Our target is a bacterial IclR-ED domain-containing protein: MRHIGNHLPAHCTAVGKVLLSQYSDEDIRQLYGEMPLEKMTVDSISTLPMLLAELREVRQQGYAIEQREANERAACIALPIFSSAGKMVAAFSVTVLAWEWESLAINDVLAVMKECRVLVQ

Our starting binder is a nanobody, numbered sequentially along its chain: QLQLVESGGGLVQAGGSLRLSCTASGSTSTMGWFRQGPGKEREFVAVINVNIGKTYYVDSVKGRFTISRDNAKNTLYLQMNSLKSEDTAVYYCAATRNTLGDGYDYWGKGTRVTVSS

A model of the two together, with the target as the first chain:
């Protein structure tokens, strides 16, 4: 659970943050313990309190954003995918070049992603 | 060698507001505010990643406190609204440089905030 894909720390990826958001704060504390969070870039989330704050935001807003945390050249937006019973069964993301982020119409991207999710669910 | 200087602390009545400032002598990647109340351990309050502008807050202050930065002035702000007696603490500015290391390497001397009933 602490790693997504080929050696990417879950706390540094948008998809990982979505997946982690399904767990309680206490479950997250047990998963990571007292160890420092692995950093992939200078912008990675590096402490458990920051991760817990981020995951609460993800739960509240229903999506995750990750800018330059796994790769200094990339930024991602991720959404959860739910079963008919309402259980999170997957997550998917859109990746852009990090320098394109400032000009990105994030709400338009989210709207398209949410439409795609409806078709798949 | 990075120096951080806080200002803006003081005495305020509950429900009131204060704005804290912290001026950094050089570039940073992540800056934040921490506080230590009477008889308590230092705790995280709010952090901003200066490079991407992402902010993080402890739950007890979310919606009441706003962290921001003026890049031109190398100055970090904490706008504190709807203050409560439990917000009474010495507030510290902290920062790290663009490194892959853990934690905060640089700390200010702190500014005292007292919230009275």

Every structure and outcome here is a computed prediction, not a laboratory measurement.

## I52D

I52D in the binder is predicted to disfavor binding. The original Ile52 rests against target Gln67, whereas with aspartate the binder can no longer be placed reliably on the target. We have no new contacts to inspect, but a short, charged side chain is probably a poor substitute for isoleucine's nonpolar surface. We keep the starting design.

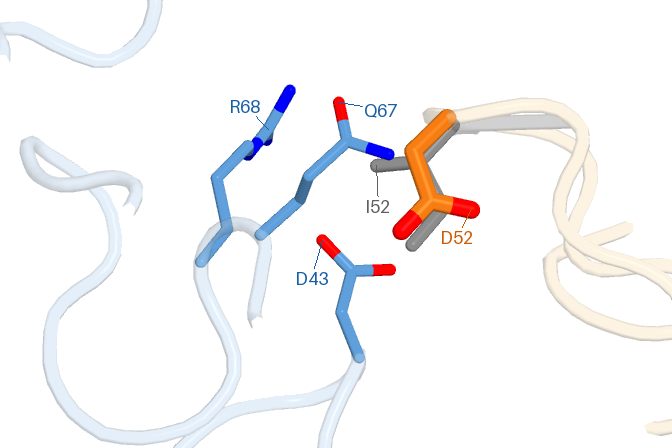
Here is I52D laid onto the earlier pose, with the old side chain in gray, the new one in orange, and target Asp43, Gln67 and Arg68 in blue. These views use one predicted model apiece and draw its polar contacts as dashes; the text goes by what most predictions agree on, which may be fewer bonds.

## I52L + Y56K

The I52L + Y56K variant is predicted to perform worse than the starting design. Binder Ile52 originally touches target Gln67, and binder Tyr56 lies against target Ile45, Met50 and Glu54. After the substitutions, the binding arrangement is uncertain. Trading a broad aromatic ring for a flexible, charged chain is the more drastic change, but this variant cannot separate the two effects. We keep neither.

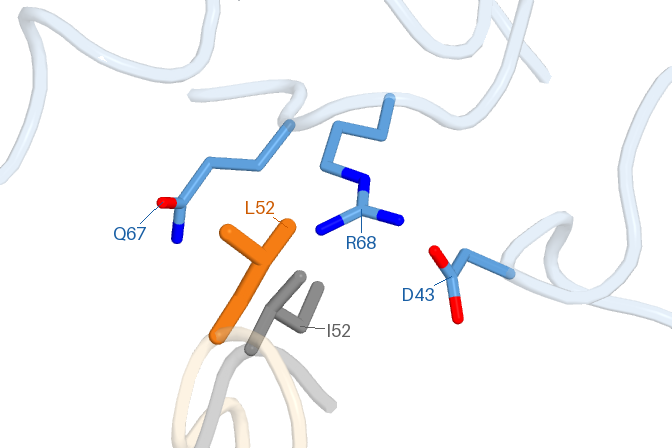
The I52L substitution is overlaid on the earlier pose, beside target Asp43, Gln67 and Arg68.

## I52S

Predicted binding after I52S is weaker. Where binder Ile52 meets target Gln67 in the starting design, serine leaves us without a dependable structure of the complex. Serine is uncharged, so what it shares with aspartate, being small and polar, may be the problem. Isoleucine stays.

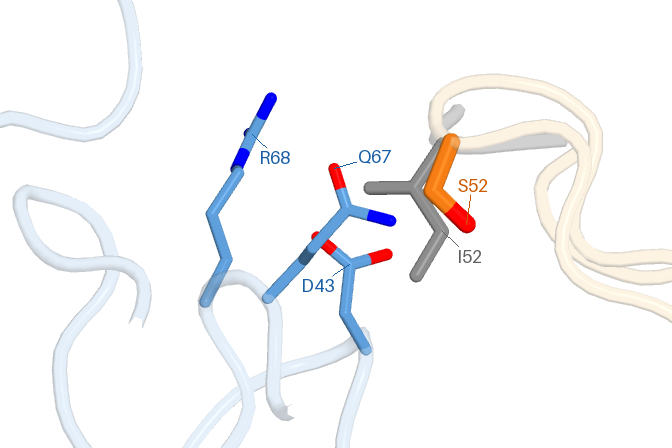
We see I52S on the earlier pose, with target Asp43, Gln67 and Arg68.

## T99H

T99H has a neutral influence on predicted binding. Binder Thr99 makes a backbone hydrogen bond with target Lys39, while histidine only grazes that lysine. The bond disappears at no evident cost, which suggests it contributes little. We stay with threonine.

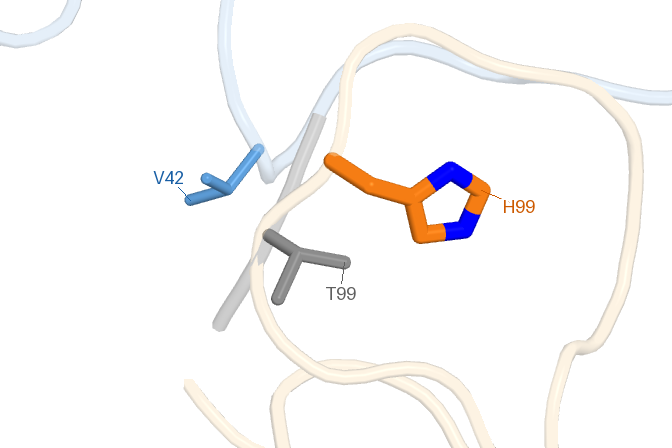
This is T99H, with target Val42 alongside.

## Y104M

The Y104M variant is predicted to perform on par with the starting design. Binder Tyr104 only brushes target Met50, and methionine finds no lasting partner, so there seems to be little packing to lose. The backbone hydrogen bond between binder Thr99 and target Lys39 also goes, again without apparent harm. We keep the tyrosine.

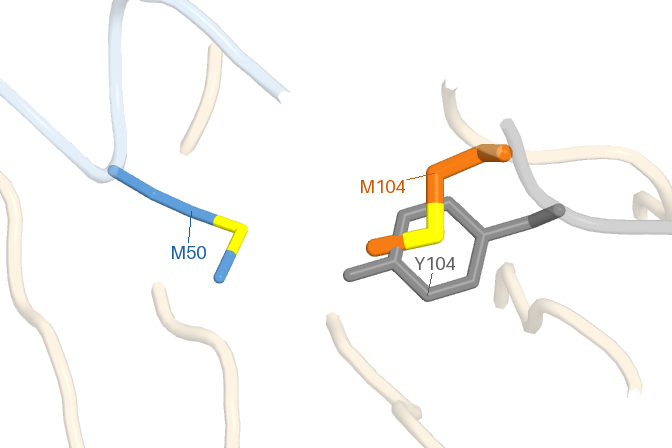
Y104M appears here with target Met50.

## T96E

Predicted binding after T96E is much stronger. Binder Thr96 has no consistent contact with the target. Glutamate is longer and negatively charged, and it reaches across to form a salt bridge with target Lys39 and a hydrogen bond with target Ser46. Those interactions probably account for much of the gain.

The surroundings adjust too. Binder Ser29 now meets target Val42, binder Tyr104 meets target Thr47, and binder Lys54 takes over from binder Lys62 in a salt bridge with target Glu57. Binder Thr99 loses its backbone bond to target Lys39, and binder Leu100 leaves target Val42. We carry T96E forward in the best design so far.

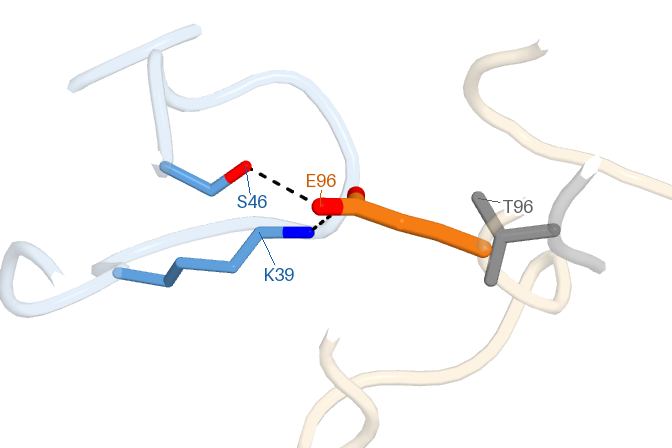
Here we see T96E with target Lys39 and Ser46.

## T30V + G101D

Together, T30V + G101D are predicted to favor binding. Binder Thr30 only skims target Met50, while the nonpolar valine packs against it. Binder Gly101 has no regular partner, and aspartate makes marginal contact with the oppositely charged target Lys39. Binder Leu100 also regains target Val42, and the salt bridge with target Glu57 passes from binder Lys54 back to Lys62. Better packing and charge attraction are both plausible, so we cannot credit either substitution alone. Both go forward.

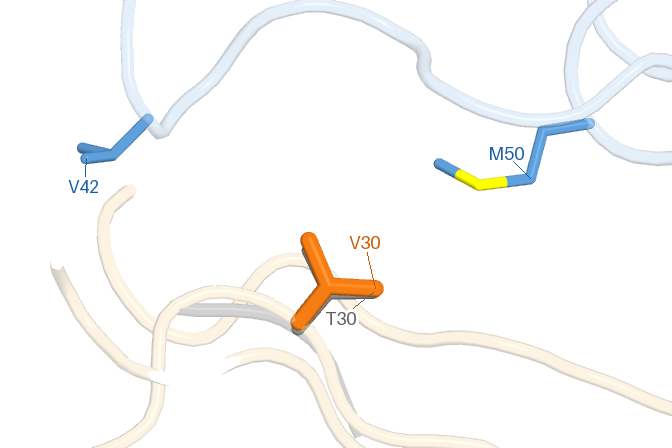
T30V is shown with target Val42 and Met50.

## S29I + K54H

The S29I + K54H variant is predicted to perform far worse than the best design so far. Beforehand, binder Ser29 sits against target Val42, and binder Lys54 forms a salt bridge with target Glu54. Afterward, no trustworthy pose emerges. Histidine, shorter and mostly uncharged, may fail to maintain the bridge, or isoleucine may crowd a spot that fits serine. We cannot tell which, and we drop both.

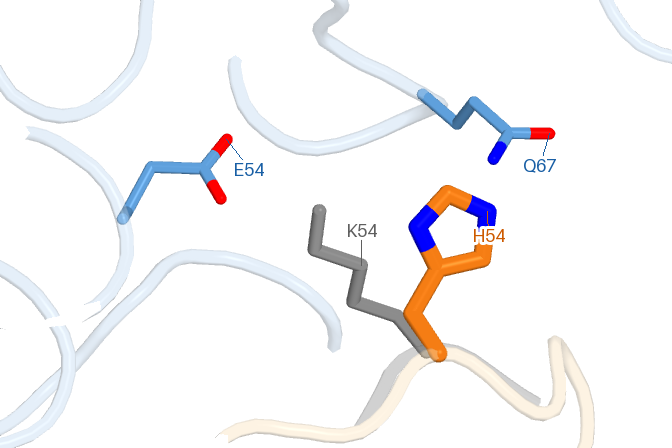
K54H is laid onto the earlier pose, with target Glu54 and Gln67.

## I52Q + Y56M

Binding after I52Q + Y56M is expected to be much weaker. In the best design so far, binder Ile52 contacts target Gln67, and binder Tyr56 spreads across target Ile45, Met50, Ala53 and Glu54. The variant has no well-defined placement. Glutamine makes position 52 polar, and methionine lacks tyrosine's flat ring, so either could disturb the packing. Neither is retained.

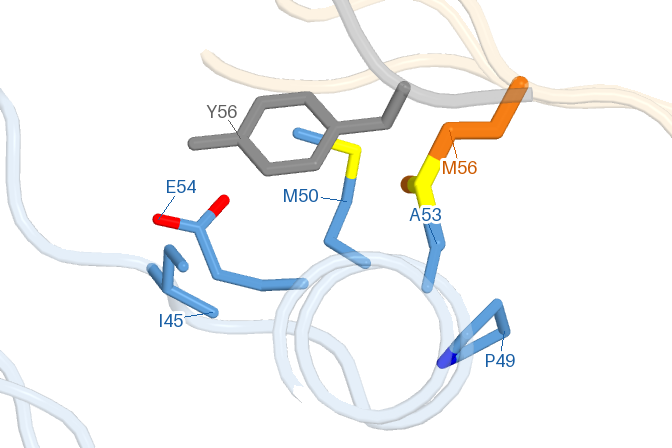
Y56M is shown among target Ile45, Pro49, Met50, Ala53 and Glu54.

## D102F

D102F is predicted to disfavor binding strongly. Binder Asp102 scarcely reaches target Pro36, whereas phenylalanine lies against it. Elsewhere, binder Thr99 recovers its backbone bond to target Lys39, and binder Ser29 loses contact with target Val42. These contacts do not readily explain so large a setback. We keep aspartate.

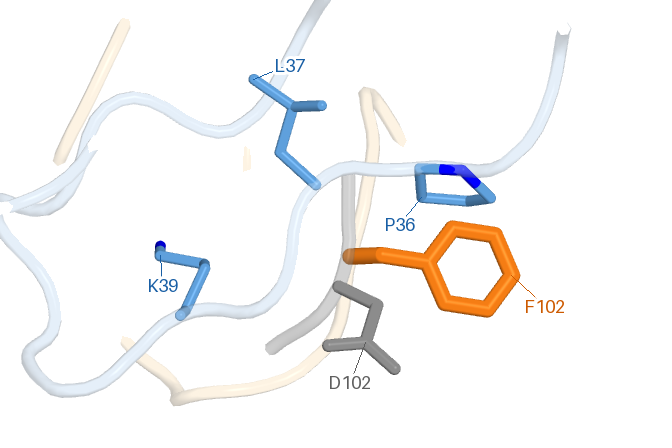
This view shows D102F with target Pro36, Leu37 and Lys39.

## V30N

The V30N variant is predicted to perform far better than the best design so far. Binder Val30 simply packs against target Met50. Asparagine preserves that contact and adds hydrogen bonds to target Ser46 and the backbone of target Ser44. Binder Ser29 also gains a hydrogen bond to the backbone of target Val42, and binder Asn49 settles against target Asp43.

An amide can both donate and accept hydrogen bonds, which probably lets it engage this target loop in a way valine cannot. We carry Asn30 forward.

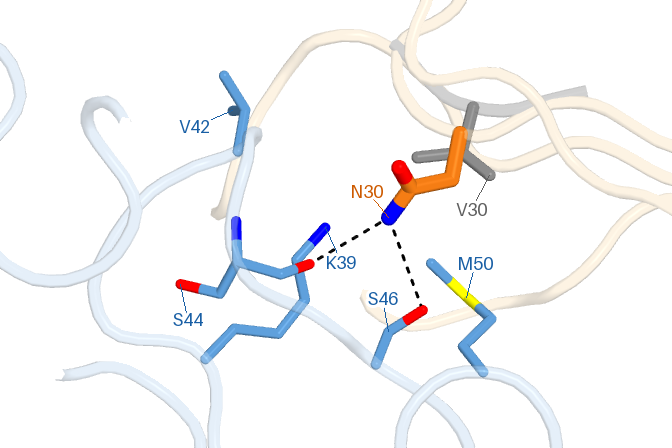
Here is V30N with target Lys39, Val42, Ser44, Ser46 and Met50.

## T99I

Predicted binding after T99I is much weaker. Binder Thr99 lightly touches target Val42, while isoleucine presses against target Lys39, Thr41 and Val42. Binder Asn98 gains a backbone hydrogen bond with target Lys39, and binder Tyr104 gains contact with target Thr47.

But notice what is given up: binder Leu100 leaves target Lys39 and Thr41, and binder Asn30 loses its bond to target Ser46. The isoleucine seems to displace interactions more useful than its own, so threonine stays.

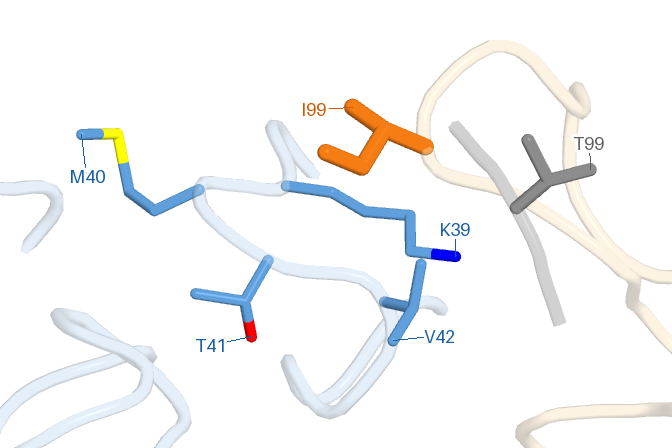
T99I is shown with the old binder laid onto the new pose, beside target Lys39, Met40, Thr41 and Val42.

## I52F

I52F is predicted to work strongly against binding. Like binder Ile52, phenylalanine contacts target Gln67, and it extends to target Arg68 as well. Meanwhile, the hydrogen bond between binder Asn30 and target Ser46 disappears. One reading is that the bulky ring fits only at the expense of the geometry elsewhere, so being nonpolar is not enough here. We leave this substitution behind.

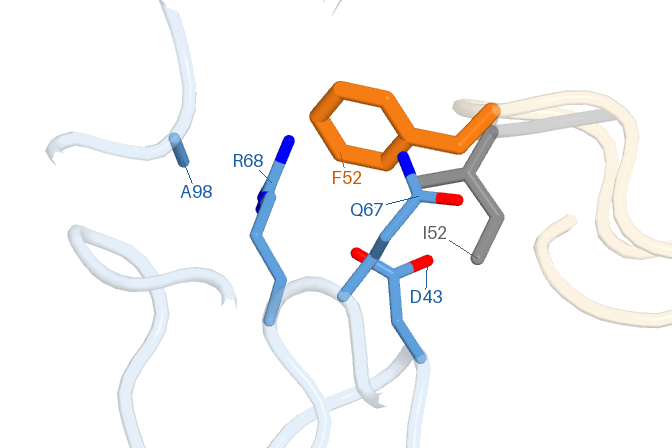
We see I52F with target Asp43, Gln67, Arg68 and Ala98.

## N51Q

The N51Q variant is predicted to perform worse than the best design so far. Binder Asn51 both touches and hydrogen-bonds to target Asp43. Glutamine keeps the contact but loses the bond, probably because its extra carbon misplaces the amide. Binder Ile52 picks up target Asp43 and Arg68, but binder Ser29 loses its bond to the target Val42 backbone, and binder Leu100 comes off target Lys39. We retain asparagine.

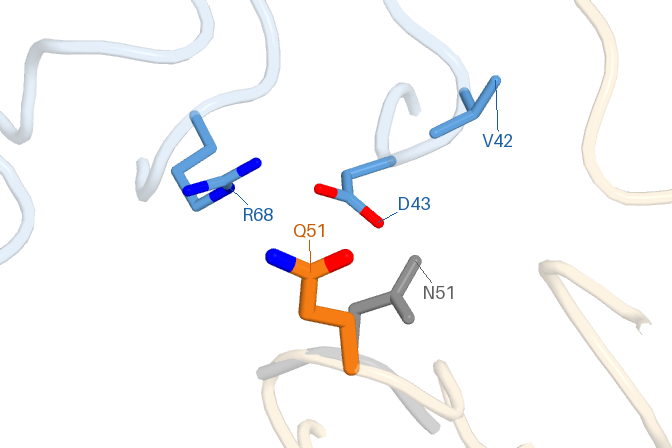
N51Q appears with target Val42, Asp43 and Arg68.

## N49M + L100Y

Modelled binding after N49M + L100Y is much weaker. Binder Asn49 rests on target Asp43 and hydrogen-bonds to it, while methionine lies against target Met50 instead. Binder Leu100 covers target Lys39, Thr41 and Val42, and tyrosine exchanges the lysine for target Met40.

The whole binder shifts. Its Ser29 loses both packing and hydrogen bonding with target Val42, and its Asn30 loses the bond to the target Ser44 backbone. That looser hold on the loop may explain the result, though either substitution could be responsible. We keep neither.

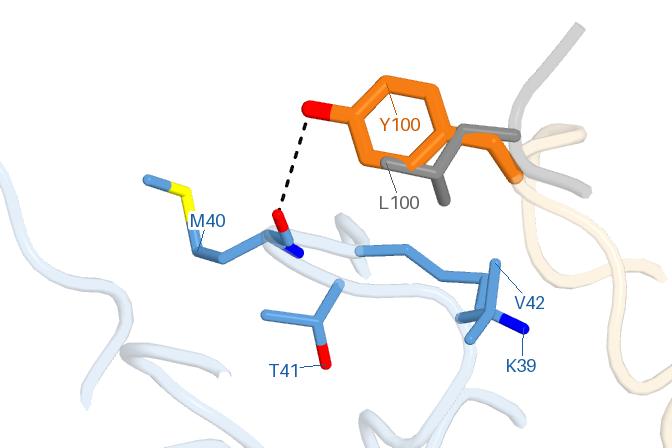
L100Y is shown with target Lys39, Met40, Thr41 and Val42.

## N30D

N30D is predicted to disfavor binding strongly. Binder Asn30 hydrogen-bonds to target Ser46 and the target Ser44 backbone and rests against target Met50. Aspartate keeps only glancing contact with that Ser46 and Met50. Binder Ser29 also lets go of target Val42, and binder Asn49 stops packing against target Asp43, although binder Thr99 regains its backbone bond to target Lys39.

The two side chains have almost the same shape, but aspartate is charged and cannot donate a hydrogen bond. We can infer that this spot favors the neutral amide, and Asn30 stays.

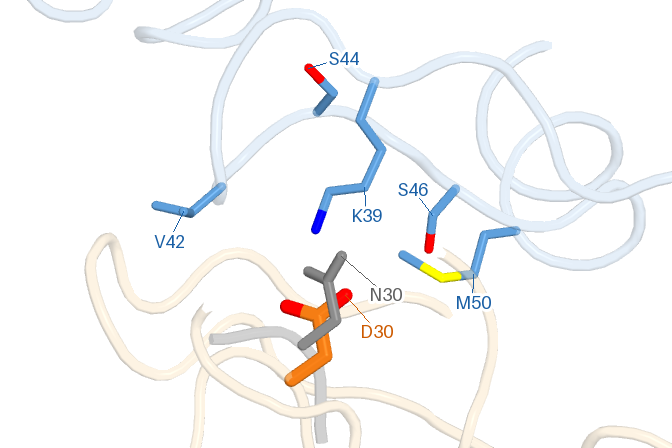
Here is N30D among target Lys39, Val42, Ser44, Ser46 and Met50.

## I52L

The I52L variant is predicted to perform on par with the best design so far. Leucine keeps binder Ile52's contact with target Gln67 and adds target Asp43, while binder Lys54 comes close to the similarly charged target Lys17. A nonpolar side chain of the same size appears to be tolerated. This points toward Y56K as the trouble in I52L + Y56K, although the rest of the binder has changed since that comparison. We keep isoleucine.

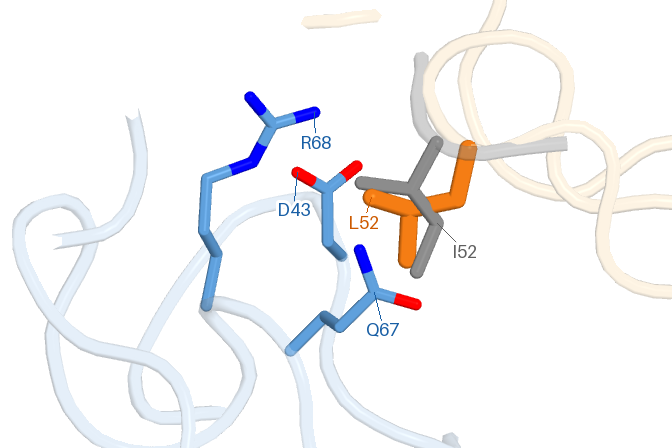
I52L is shown with target Asp43, Gln67 and Arg68.

## The resulting design and what the target favors

The best design overall carries T30N + T96E + G101D relative to the start, and it is predicted to bind far better, with a confidently modelled interface.

Here is its sequence: QLQLVESGGGLVQAGGSLRLSCTASGSTSNMGWFRQGPGKEREFVAVINVNIGKTYYVDSVKGRFTISRDNAKNTLYLQMNSLKSEDTAVYYCAAERNTLDDGYDYWGKGTRVTVSS

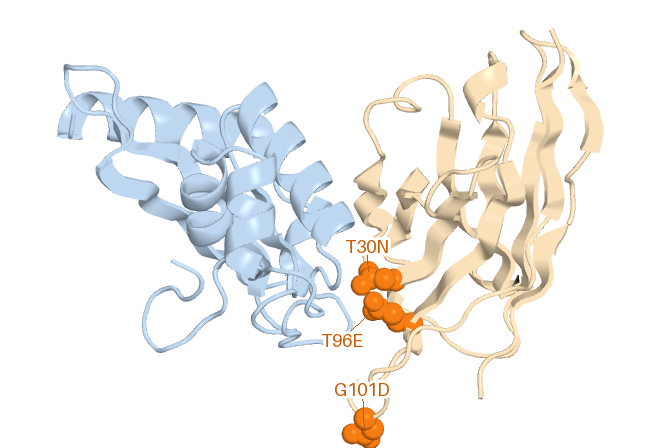
The whole complex has the target in pale blue and the binder in pale orange, with the side chains that differ from the start as orange spheres.

So what does this target want? Above all, the predictions favor well-placed polar groups along its loop from Lys39 to Ser46. At binder position 96, they favor a glutamate that reaches target Lys39 and Ser46. At binder position 30, they favor an asparagine that bonds to target Ser44 and Ser46 while touching target Met50. Binder Asn51 and Asn49 hydrogen-bond to target Asp43, binder Ser29 holds target Val42, and binder Leu100 lays a nonpolar side chain over the loop.

Beyond that loop, the predictions favor a medium-sized nonpolar residue, isoleucine or leucine, at binder position 52 against target Gln67. Along the target helix, the best design keeps binder Phe44, Val47 and Tyr56 over the patch around target Pro49 and Met50. Its Lys54, Asp59 and Lys62 pair with target Glu54, Arg56 and Glu57, respectively. The case for these helix contacts, and for binder Ser29, Asn49, Leu100 and Asp101, is less direct, because none is varied alone.

The predictions argue against small polar residues or phenylalanine at binder position 52, aspartate at 30, a longer amide at 51, isoleucine at 99 and phenylalanine at 102. Across these variants, they favor preserving the hydrogen bonds around binder Asn30 over adding hydrophobic bulk.